# An antibody Fv against a RelE/StbE family toxin

The target was an addiction module toxin of the RelE/StbE family, from the Parcubacteria group.

Target sequence: MRYLITEEGLKTFKLLPKSIQKRILNKLDFIFENDNPLNFAKKLNYFEYGEYRMRIGDYRASFDVKKNVAYFLKFGHRKDIYK

Starting Fv: VH: EVQLVQSGAEVKKPGESLKISCKGSGYKSKNIWSGWVRQMPGKGLEWMGMIDRVDSDTRYSPSFQGQVTISADKSITTAYLQWSSLKASDTAMYYCARSGDEPGTGVYDPWGQGTLVTVSS VL: DIVMTQTPLSSPVTLGQPASISCRSSQSLLDDDGDNLLSWLQQRPGQPPRLLIYKASNRFSGVPDRFSGSGAGTDFTLKISRVEAEDVGVYYCMQGTEEPYTFGGGTKVEIK

Computed backbone of the complex, before any changes:
Amino acid sequence: MRYLITEEGLKTFKLLPKSIQKRILNKLDFIFENDNPLNFAKKLNYFEYGEYRMRIGDYRASFDVKKNVAYFLKFGHRKDIYK
Amino acid sequence: EVQLVQSGAEVKKPGESLKISCKGSGYKSKNIWSGWVRQMPGKGLEWMGMIDRVDSDTRYSPSFQGQVTISADKSITTAYLQWSSLKASDTAMYYCARSGDEPGTGVYDPWGQGTLVTVSS
Amino acid sequence: DIVMTQTPLSSPVTLGQPASISCRSSQSLLDDDGDNLLSWLQQRPGQPPRLLIYKASNRFSGVPDRFSGSGAGTDFTLKISRVEAEDVGVYYCMQGTEEPYTFGGGTKVEIK
Repeated sequence: MRYLITEEGLKTFKLLPKSIQKRILNKLDFIFENDNPLNFAKKLNYFEYGEYRMRIGDYRASFDVKKNVAYFLKFGHRKDIYK
Repeated sequence: EVQLVQSGAEVKKPGESLKISCKGSGYKSKNIWSGWVRQMPGKGLEWMGMIDRVDSDTRYSPSFQGQVTISADKSITTAYLQWSSLKASDTAMYYCARSGDEPGTGVYDPWGQGTLVTVSS
Repeated sequence: DIVMTQTPLSSPVTLGQPASISCRSSQSLLDDDGDNLLSWLQQRPGQPPRLLIYKASNRFSGVPDRFSGSGAGTDFTLKISRVEAEDVGVYYCMQGTEEPYTFGGGTKVEIK
């Protein structure tokens, strides 16, 4: 499974400190090299910003899956992700 | 299923160093956080800290900050707990566990078998 | 730190009878998704802890259905509908919502 950060996802991703951006990308690269990347994620019952959510330290990343590609829609600190 | 195998029991004297290990047999991706839990003889459970074995994000309970070091190996299969100078009050059973639901949520499964550390003069 | 208060400290039970264990937290255990990150652990004599219930009410794989968890926020309960000899041990609640993670003091279940 590949991943992509959408234009919408980039809006919130770029608000994060640059060191956190690098940490998230390194972690996502590790996760999506795995045979089952969705094992790192929680399926949400309903969430405006995606079907799935991952935890990366104190940060959260939400995404949809279509045709075996994860499309990242939103990034944020755990305190801010739902705002 | 993932099995956690801890290093064997240790008998030590005060002032000695010690590093104990917790190795995963098999890998599940959601198990990337490893936690350490102390159980003093006849007592309950105490969370010591945890490490994300992928990026080395390390968290300590304030009660153990500066008292122990939690680390992981480059292969991400093994977590370690170490003391630079043991005290008699460090005599306890030490368990490792991994996150069993979401990474970093404190839902622990599986648990290792425990490592008994005895520190006496 | 979130203080976990567990009652009773000891629960002697006749075989086949129910047992009920209470856990109260000093703060809400709801996480950012609205899940209560409260686990119930069993420690049989001489064994490591074993996960029974996670997120307050979800029975972990391989756990008998006589174990059930309930509650939300700050008040949680573990029930054993019919106690069996193999259920002897100490039961702990654990919160995983806020670091440092903390445990209840334990409840010893024993056959009388």

Numbering runs sequentially along each chain, without an antibody scheme. The site on the target was largely basic. Helices supplied Arg23, Lys27, Phe30 and Phe40, strands supplied Arg53, Arg55 and Arg60, and loops added residues including Asn34, Lys42, Asp58, Arg78 and Tyr82. Every structure and effect described here was computed rather than measured.

## Round 1

With heavy-chain S29D, predicted affinity for the target increased. The serine had only grazed target Asn34 and Phe40, and the aspartate made no lasting contact. The benefit was probably indirect: heavy-chain Tyr27 gained a hydrogen bond to the target Glu33 backbone, and heavy-chain Lys28 and Lys30 engaged target Asp35 and Phe40, respectively. The substitution was kept.

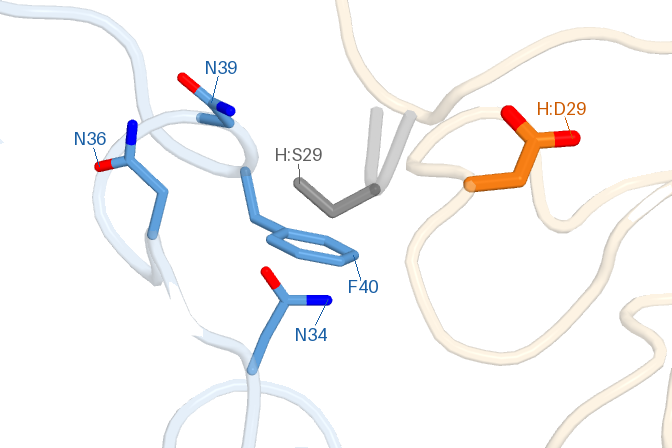
Heavy-chain S29D near target Asn34 and Phe40, with the old side chain gray, the new one orange and target residues blue. Dashes in these pictures mark polar contacts in a single prediction; the description keeps to bonds found in a majority of the models.

## Round 2

With heavy-chain D101S + light-chain D32I, the modelled complex seemed more loosely bound, and the pair was dropped. The aspartates had formed salt bridges with target Lys27 and Arg60, respectively. Serine turned to target Phe40, while isoleucine retained only the contact with target Tyr82, apparently a poor exchange for the ion pairs.

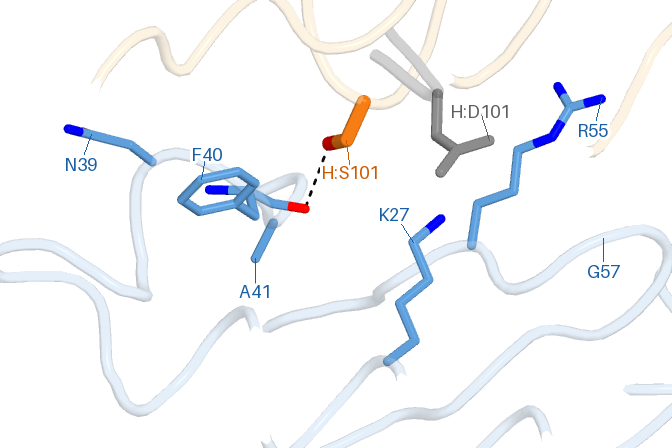
Heavy-chain D101S near target Lys27, Phe40 and Arg55.

## Round 3

Heavy-chain I32Y + R59K and light-chain D31W + D33Q were tried together; binding dropped sharply, per the model, and the running best stood. Heavy-chain Ile32 had rested against target Lys27 and Phe30, heavy-chain Arg59 had paired with target Asp58, and the light-chain aspartates had engaged target Arg53 and Arg55. The variant could not be placed reliably, so lost charge and added bulk remained only possible causes.

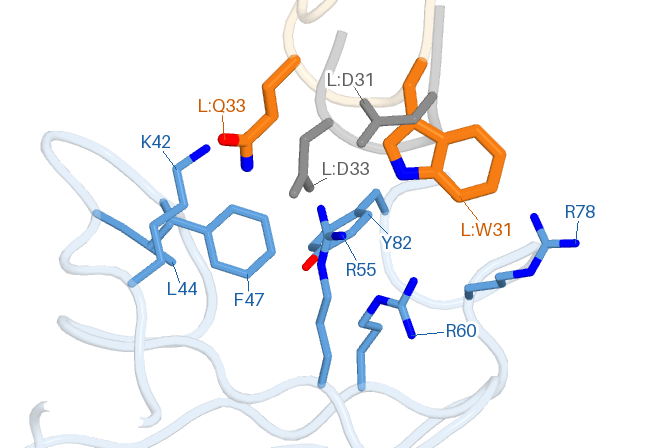
Light-chain D31W + D33Q laid onto the earlier pose, near target Lys42, Arg55 and Tyr82.

## Round 4

Between the running best and the variant with heavy-chain D55S + E102R and light-chain D31P + D32K, the better predicted binder was by far the running best. The replaced acids had bridged to target Arg23, Arg53, Arg55 and Arg60. No dependable binding mode emerged, plausibly because the set removed attraction and brought positive charges toward arginines.

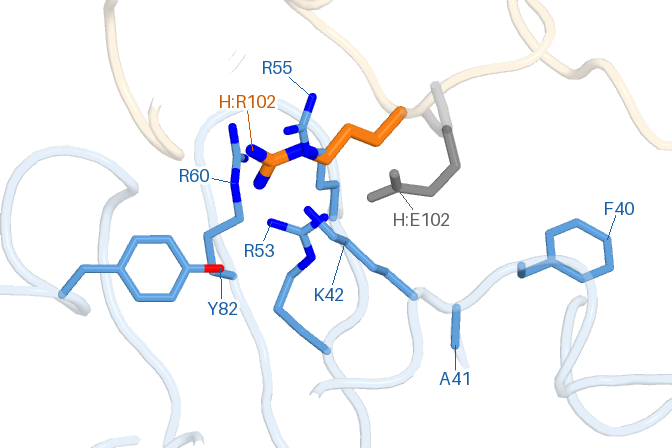
Heavy-chain E102R laid onto the earlier pose, near target Lys42, Arg53 and Arg55.

## Round 5

Grafting heavy-chain D52R + D55G onto the running best greatly loosened its predicted grip, and neither was kept. These aspartates had paired with target Lys27 and Arg23, respectively. The variant's placement was uncertain, but arginine would be expected to repel the lysine, and glycine has no side chain to offer.

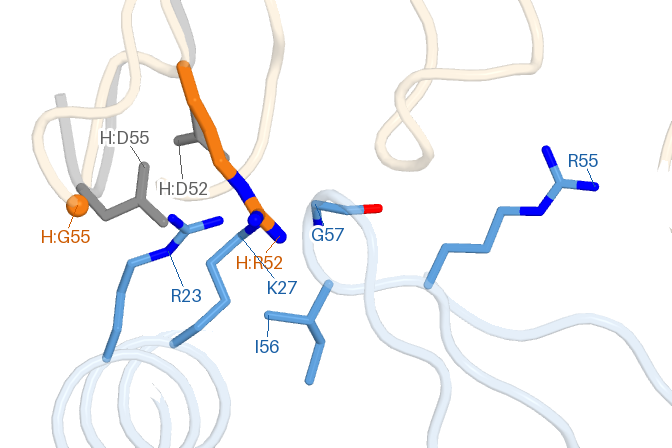
Heavy-chain D52R + D55G laid onto the earlier pose, near target Arg23 and Lys27.

## Round 6

With heavy-chain Y27N + E102V, expected affinity stayed about the same, and the running best was retained. The asparagine exchanged tyrosine's contacts with target Glu33 for one with target Phe30. The valine gave up salt bridges to target Arg53 and Arg55 but settled against target Ala41 and Lys42, so new packing may have offset the losses.

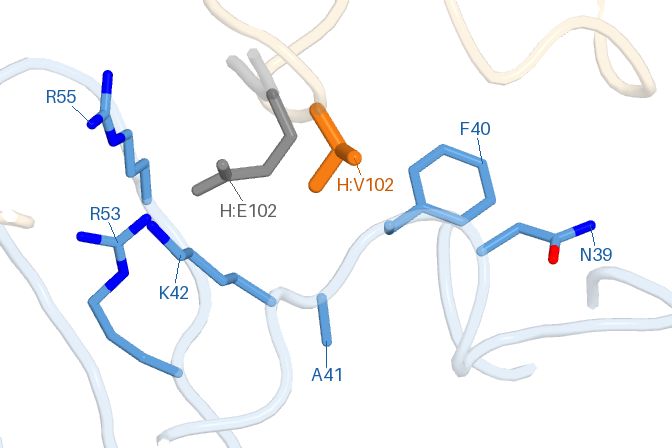
Heavy-chain E102V near target Ala41, Lys42, Arg53 and Arg55.

## Round 7

With heavy-chain T105E, the computed complex seemed less tightly bound, and the variant was set aside. The threonine had lacked a stable partner, whereas glutamate bridged to target Arg55. However, heavy-chain Tyr27 lost its bond to target Glu33, and light-chain Asp35 its bridge to target Lys42, which may have outweighed the gain.

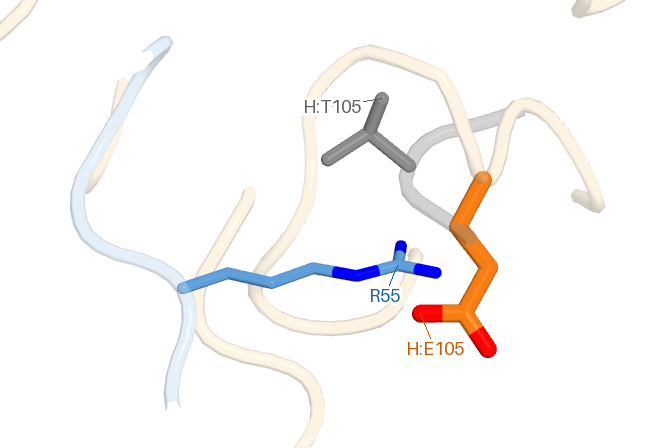
Heavy-chain T105E beside target Arg55.

## Round 8

When heavy-chain V54L + R59T was tried, modelled binding fell steeply, and the pair was discarded. The valine had lain against target Lys27 and Phe30; the arginine had paired with target Asp58, though close to the like charge of target Arg23. Crowding or the lost bridge could have been responsible, but no trustworthy arrangement was available to distinguish them.

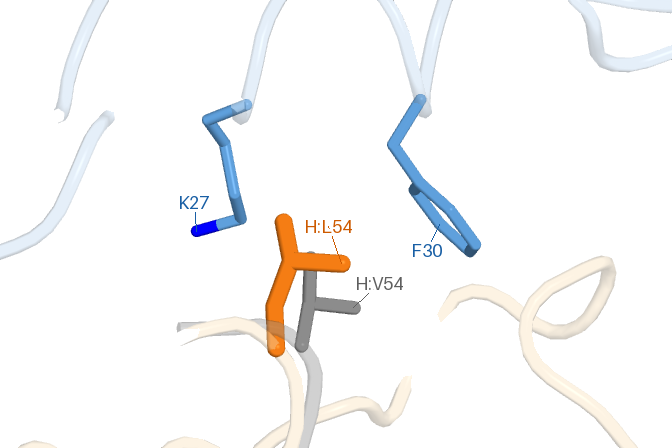
Heavy-chain V54L laid onto the earlier pose, beside target Lys27 and Phe30.

## Round 9

Of the running best and the heavy-chain I32E variant, the better predicted binder was the running best. Isoleucine had touched target Lys27 and Phe30. Glutamate formed a salt bridge with that lysine and met target Phe40, but both it and heavy-chain Ile76 were now out of contact with target Phe30. A charge may have been costly beside these aromatic rings.

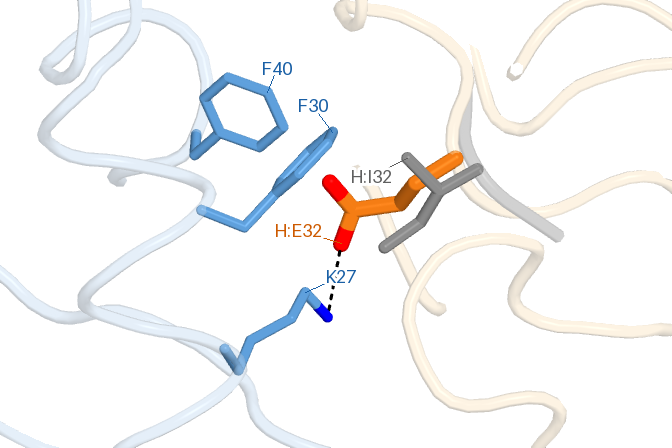
Heavy-chain I32E among target Lys27, Phe30 and Phe40.

## Round 10

Grafting light-chain D32W onto the running best loosened its modelled grip, so the aspartate stayed. Tryptophan preserved the contact with target Tyr82 and reached target Arg78, but forfeited the salt bridge to target Arg60. Charge pairing seemed worth more here than added surface.

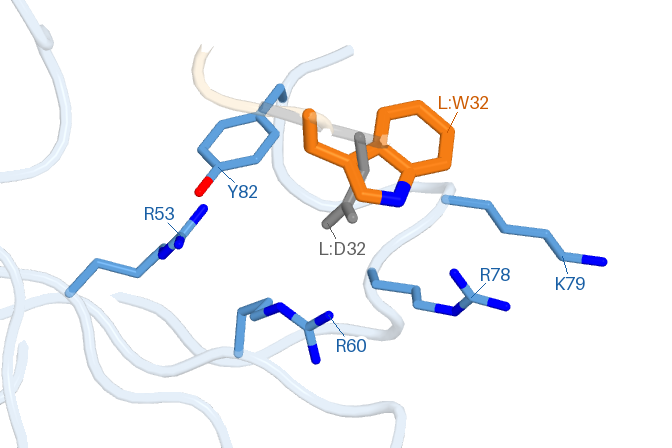
Light-chain D32W near target Arg60, Arg78 and Tyr82.

## Round 11

With heavy-chain K30S + light-chain D33E, predicted affinity increased, and both were carried forward. Serine lay against target Asn39 and Phe40, as lysine had. The aspartate had bridged to target Arg53 and Arg55; glutamate, one methylene longer, also reached target Lys42 and Arg60 and hydrogen-bonded to target Tyr82. Light-chain Asp32 gained a bridge to target Arg78. Greater reach was a plausible explanation, although neither substitution was tested alone.

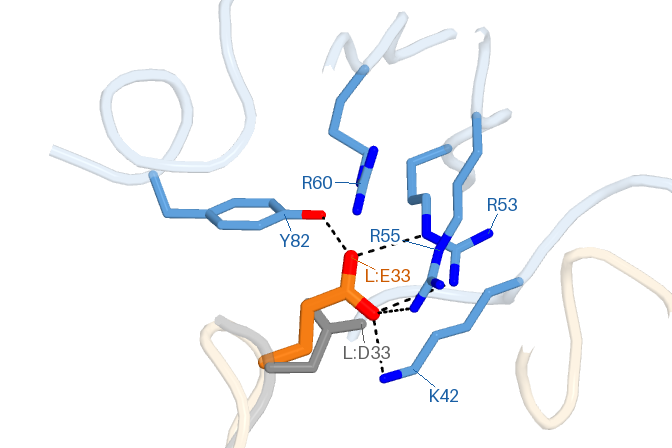
Light-chain D33E among target Lys42, Arg53, Arg55, Arg60 and Tyr82.

## Round 12

With heavy-chain I32T + T105E, the modelled complex seemed more tightly bound, and this variant became the running best. The isoleucine had by now only brushed the target, whereas the new threonine hydrogen-bonded to target Lys27. Glutamate turned a marginal contact with target Arg55 into steady packing. Since T105E alone had fared worse in round 7, its effect may have depended on context, or I32T may have compensated.

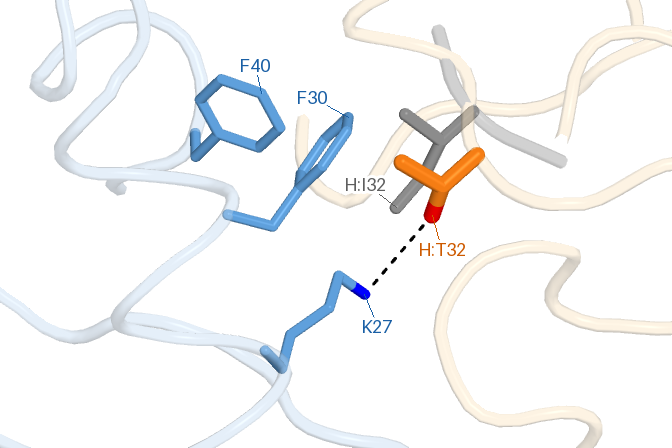
Heavy-chain I32T among target Lys27, Phe30 and Phe40.

## Round 13

Heavy-chain D57E + G104E was tried; computed binding dropped sharply, and the pair was rejected. The aspartate had formed a salt bridge with target Arg23, and the glycine had just skimmed target Arg55. Without a reliable model of the complex the cause remained unclear, but extra negative charge was evidently no guarantee against a basic site.

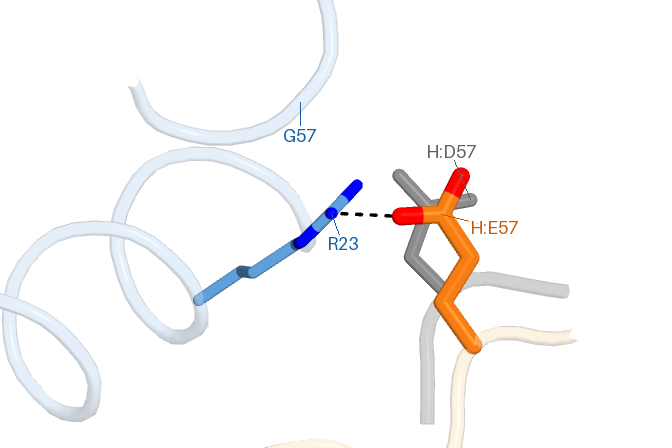
Heavy-chain D57E near target Arg23 and Gly57.

## Round 14

Between the running best and the variant with heavy-chain D29S + T32I + P103Y and light-chain G96S, the better predicted binder was the variant, which was adopted. The restored heavy-chain Ser29 hydrogen-bonded to target Asn34, while the restored heavy-chain Ile32 gave up threonine's bond to target Lys27. The other two positions had no persistent target contact before or after.

Elsewhere, heavy-chain Trp33 met target Arg55, and heavy-chain Asp55 and Glu105 gained bridges to target Lys27 and Arg53, respectively. The loops may have resettled, but no single substitution could be credited.

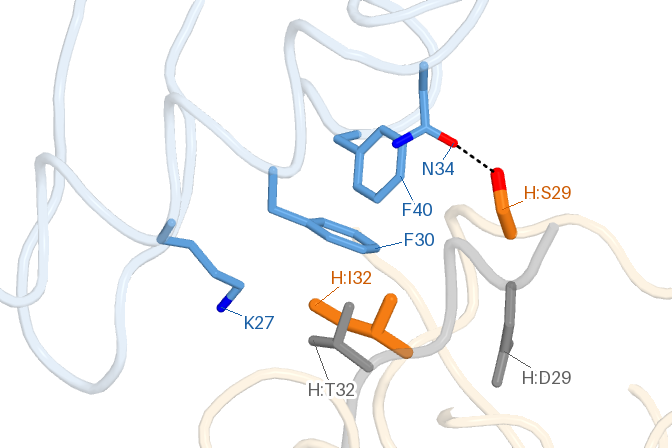
Heavy-chain D29S + T32I near target Lys27, Phe30, Asn34 and Phe40.

## Round 15

Grafting heavy-chain S30M + R59Y and light-chain D31G + D32I onto the running best greatly weakened its predicted grip, and the set was dropped. Heavy-chain Ser30 had contacted target Asn39 and Phe40, while light-chain Asp31 had scarcely reached target Lys42. No convincing complex emerged, perhaps because the salt bridges of heavy-chain Arg59 to target Asp58 and of light-chain Asp32 to target Arg78 could no longer form.

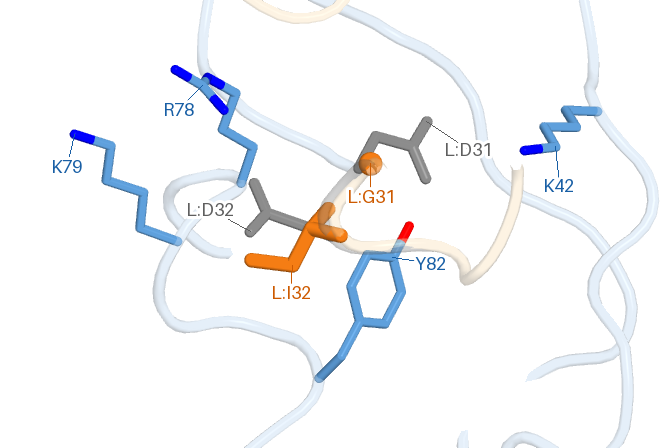
Light-chain D31G + D32I laid onto the earlier pose, near target Lys42, Arg78 and Tyr82.

## Round 16

With heavy-chain I32A + light-chain E33F, expected affinity decreased greatly, and neither was kept. Alanine, like isoleucine, made only faint contact. Phenylalanine leaned on target Arg53 but could not reproduce glutamate's bridges to target Lys42, Arg53 and Arg60 or its hydrogen bond to target Tyr82. Losing that network was the likelier cause, though it was not isolated.

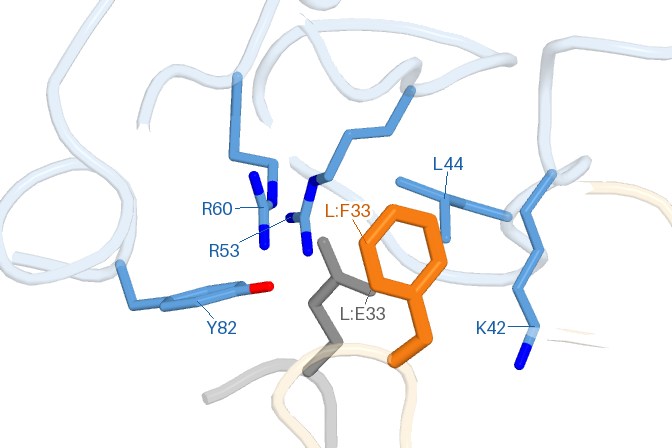
Light-chain E33F among target Lys42, Arg53, Arg60 and Tyr82.

## Round 17

With heavy-chain S30T + D101S, the modelled complex seemed far more loosely bound, and the running best stood. Threonine kept the contacts with target Asn39 and Phe40. The new serine only grazed target Arg53 and Arg55, which aspartate had bridged, and heavy-chain Glu105 and light-chain Glu33 both lost their bridges to target Arg60. The acids appeared to depend on one another.

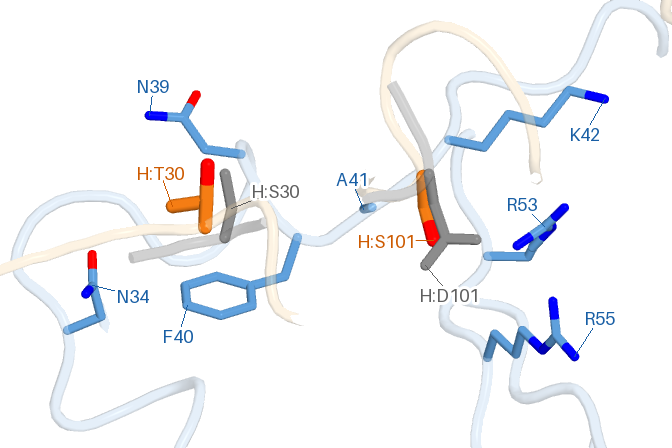
Heavy-chain S30T + D101S near target Asn39, Phe40, Arg53 and Arg55.

## Round 18

Heavy-chain S30I + W33Y + E105D and light-chain D35E were tried together; binding fell steeply, per the model, and the set was discarded. Isoleucine still met target Asn39 and Phe40, both acids kept their salt bridges, and tyrosine added hydrogen bonds to target Lys27 and Arg55. These contacts did not explain the result, although heavy-chain Val54 and Asp55 lost their hold on target Lys27.

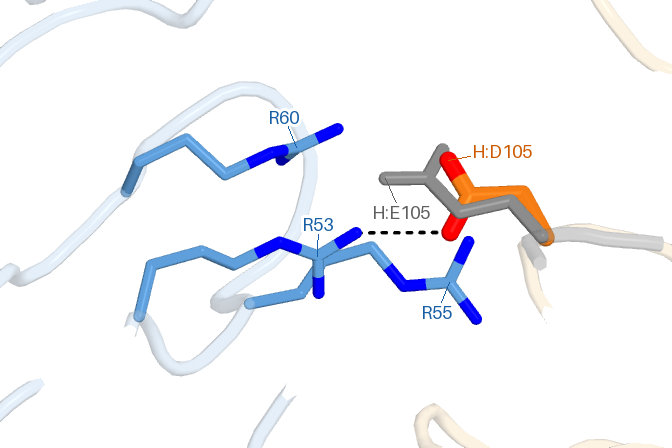
Heavy-chain E105D among target Arg53, Arg55 and Arg60.

## The final design

The overall best came from round 14, with a confidently modelled interface and far better predicted binding than the start. It carried heavy-chain K30S + P103Y + T105E and light-chain D33E + G96S, the substitutions at heavy-chain positions 29 and 32 having been reversed.

Final Fv: VH: EVQLVQSGAEVKKPGESLKISCKGSGYKSSNIWSGWVRQMPGKGLEWMGMIDRVDSDTRYSPSFQGQVTISADKSITTAYLQWSSLKASDTAMYYCARSGDEYGEGVYDPWGQGTLVTVSS VL: DIVMTQTPLSSPVTLGQPASISCRSSQSLLDDEGDNLLSWLQQRPGQPPRLLIYKASNRFSGVPDRFSGSGAGTDFTLKISRVEAEDVGVYYCMQSTEEPYTFGGGTKVEIK

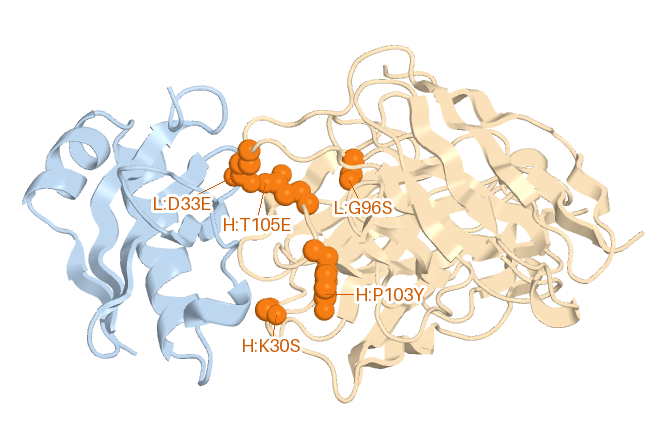
The final complex, with the target pale blue, the binder pale orange and side chains that differ from the start as orange spheres.

## What this target wants from a binder

The predictions favored precisely placed carboxylates. Heavy-chain Asp101 and Glu105 and light-chain Glu33 shared the cluster of target Arg53, Arg55 and Arg60, flanked by light-chain Asp32 and Asp35 at target Arg78 and Lys42. A second acidic group, heavy-chain Asp52, Asp55 and Asp57, held target Arg23 and Lys27, while heavy-chain Arg59 complemented target Asp58.

Around these charges, the favored design set nonpolar heavy-chain Val54 and Ile76 against target Phe30, aromatic heavy-chain Trp33 against target Arg55, and small polar heavy-chain Ser29 and Ser30 beside target Asn34, Asn39 and Phe40.

The predictions disfavored neutralizing or reversing those acids, exchanging light-chain Asp32 for hydrophobic bulk, and putting glutamate at heavy-chain position 32. Much of this evidence came from combined substitutions, so it supported the networks more firmly than any one member. A new salt bridge did not by itself improve predicted binding, and was best judged alongside what the rest of the interface gave up.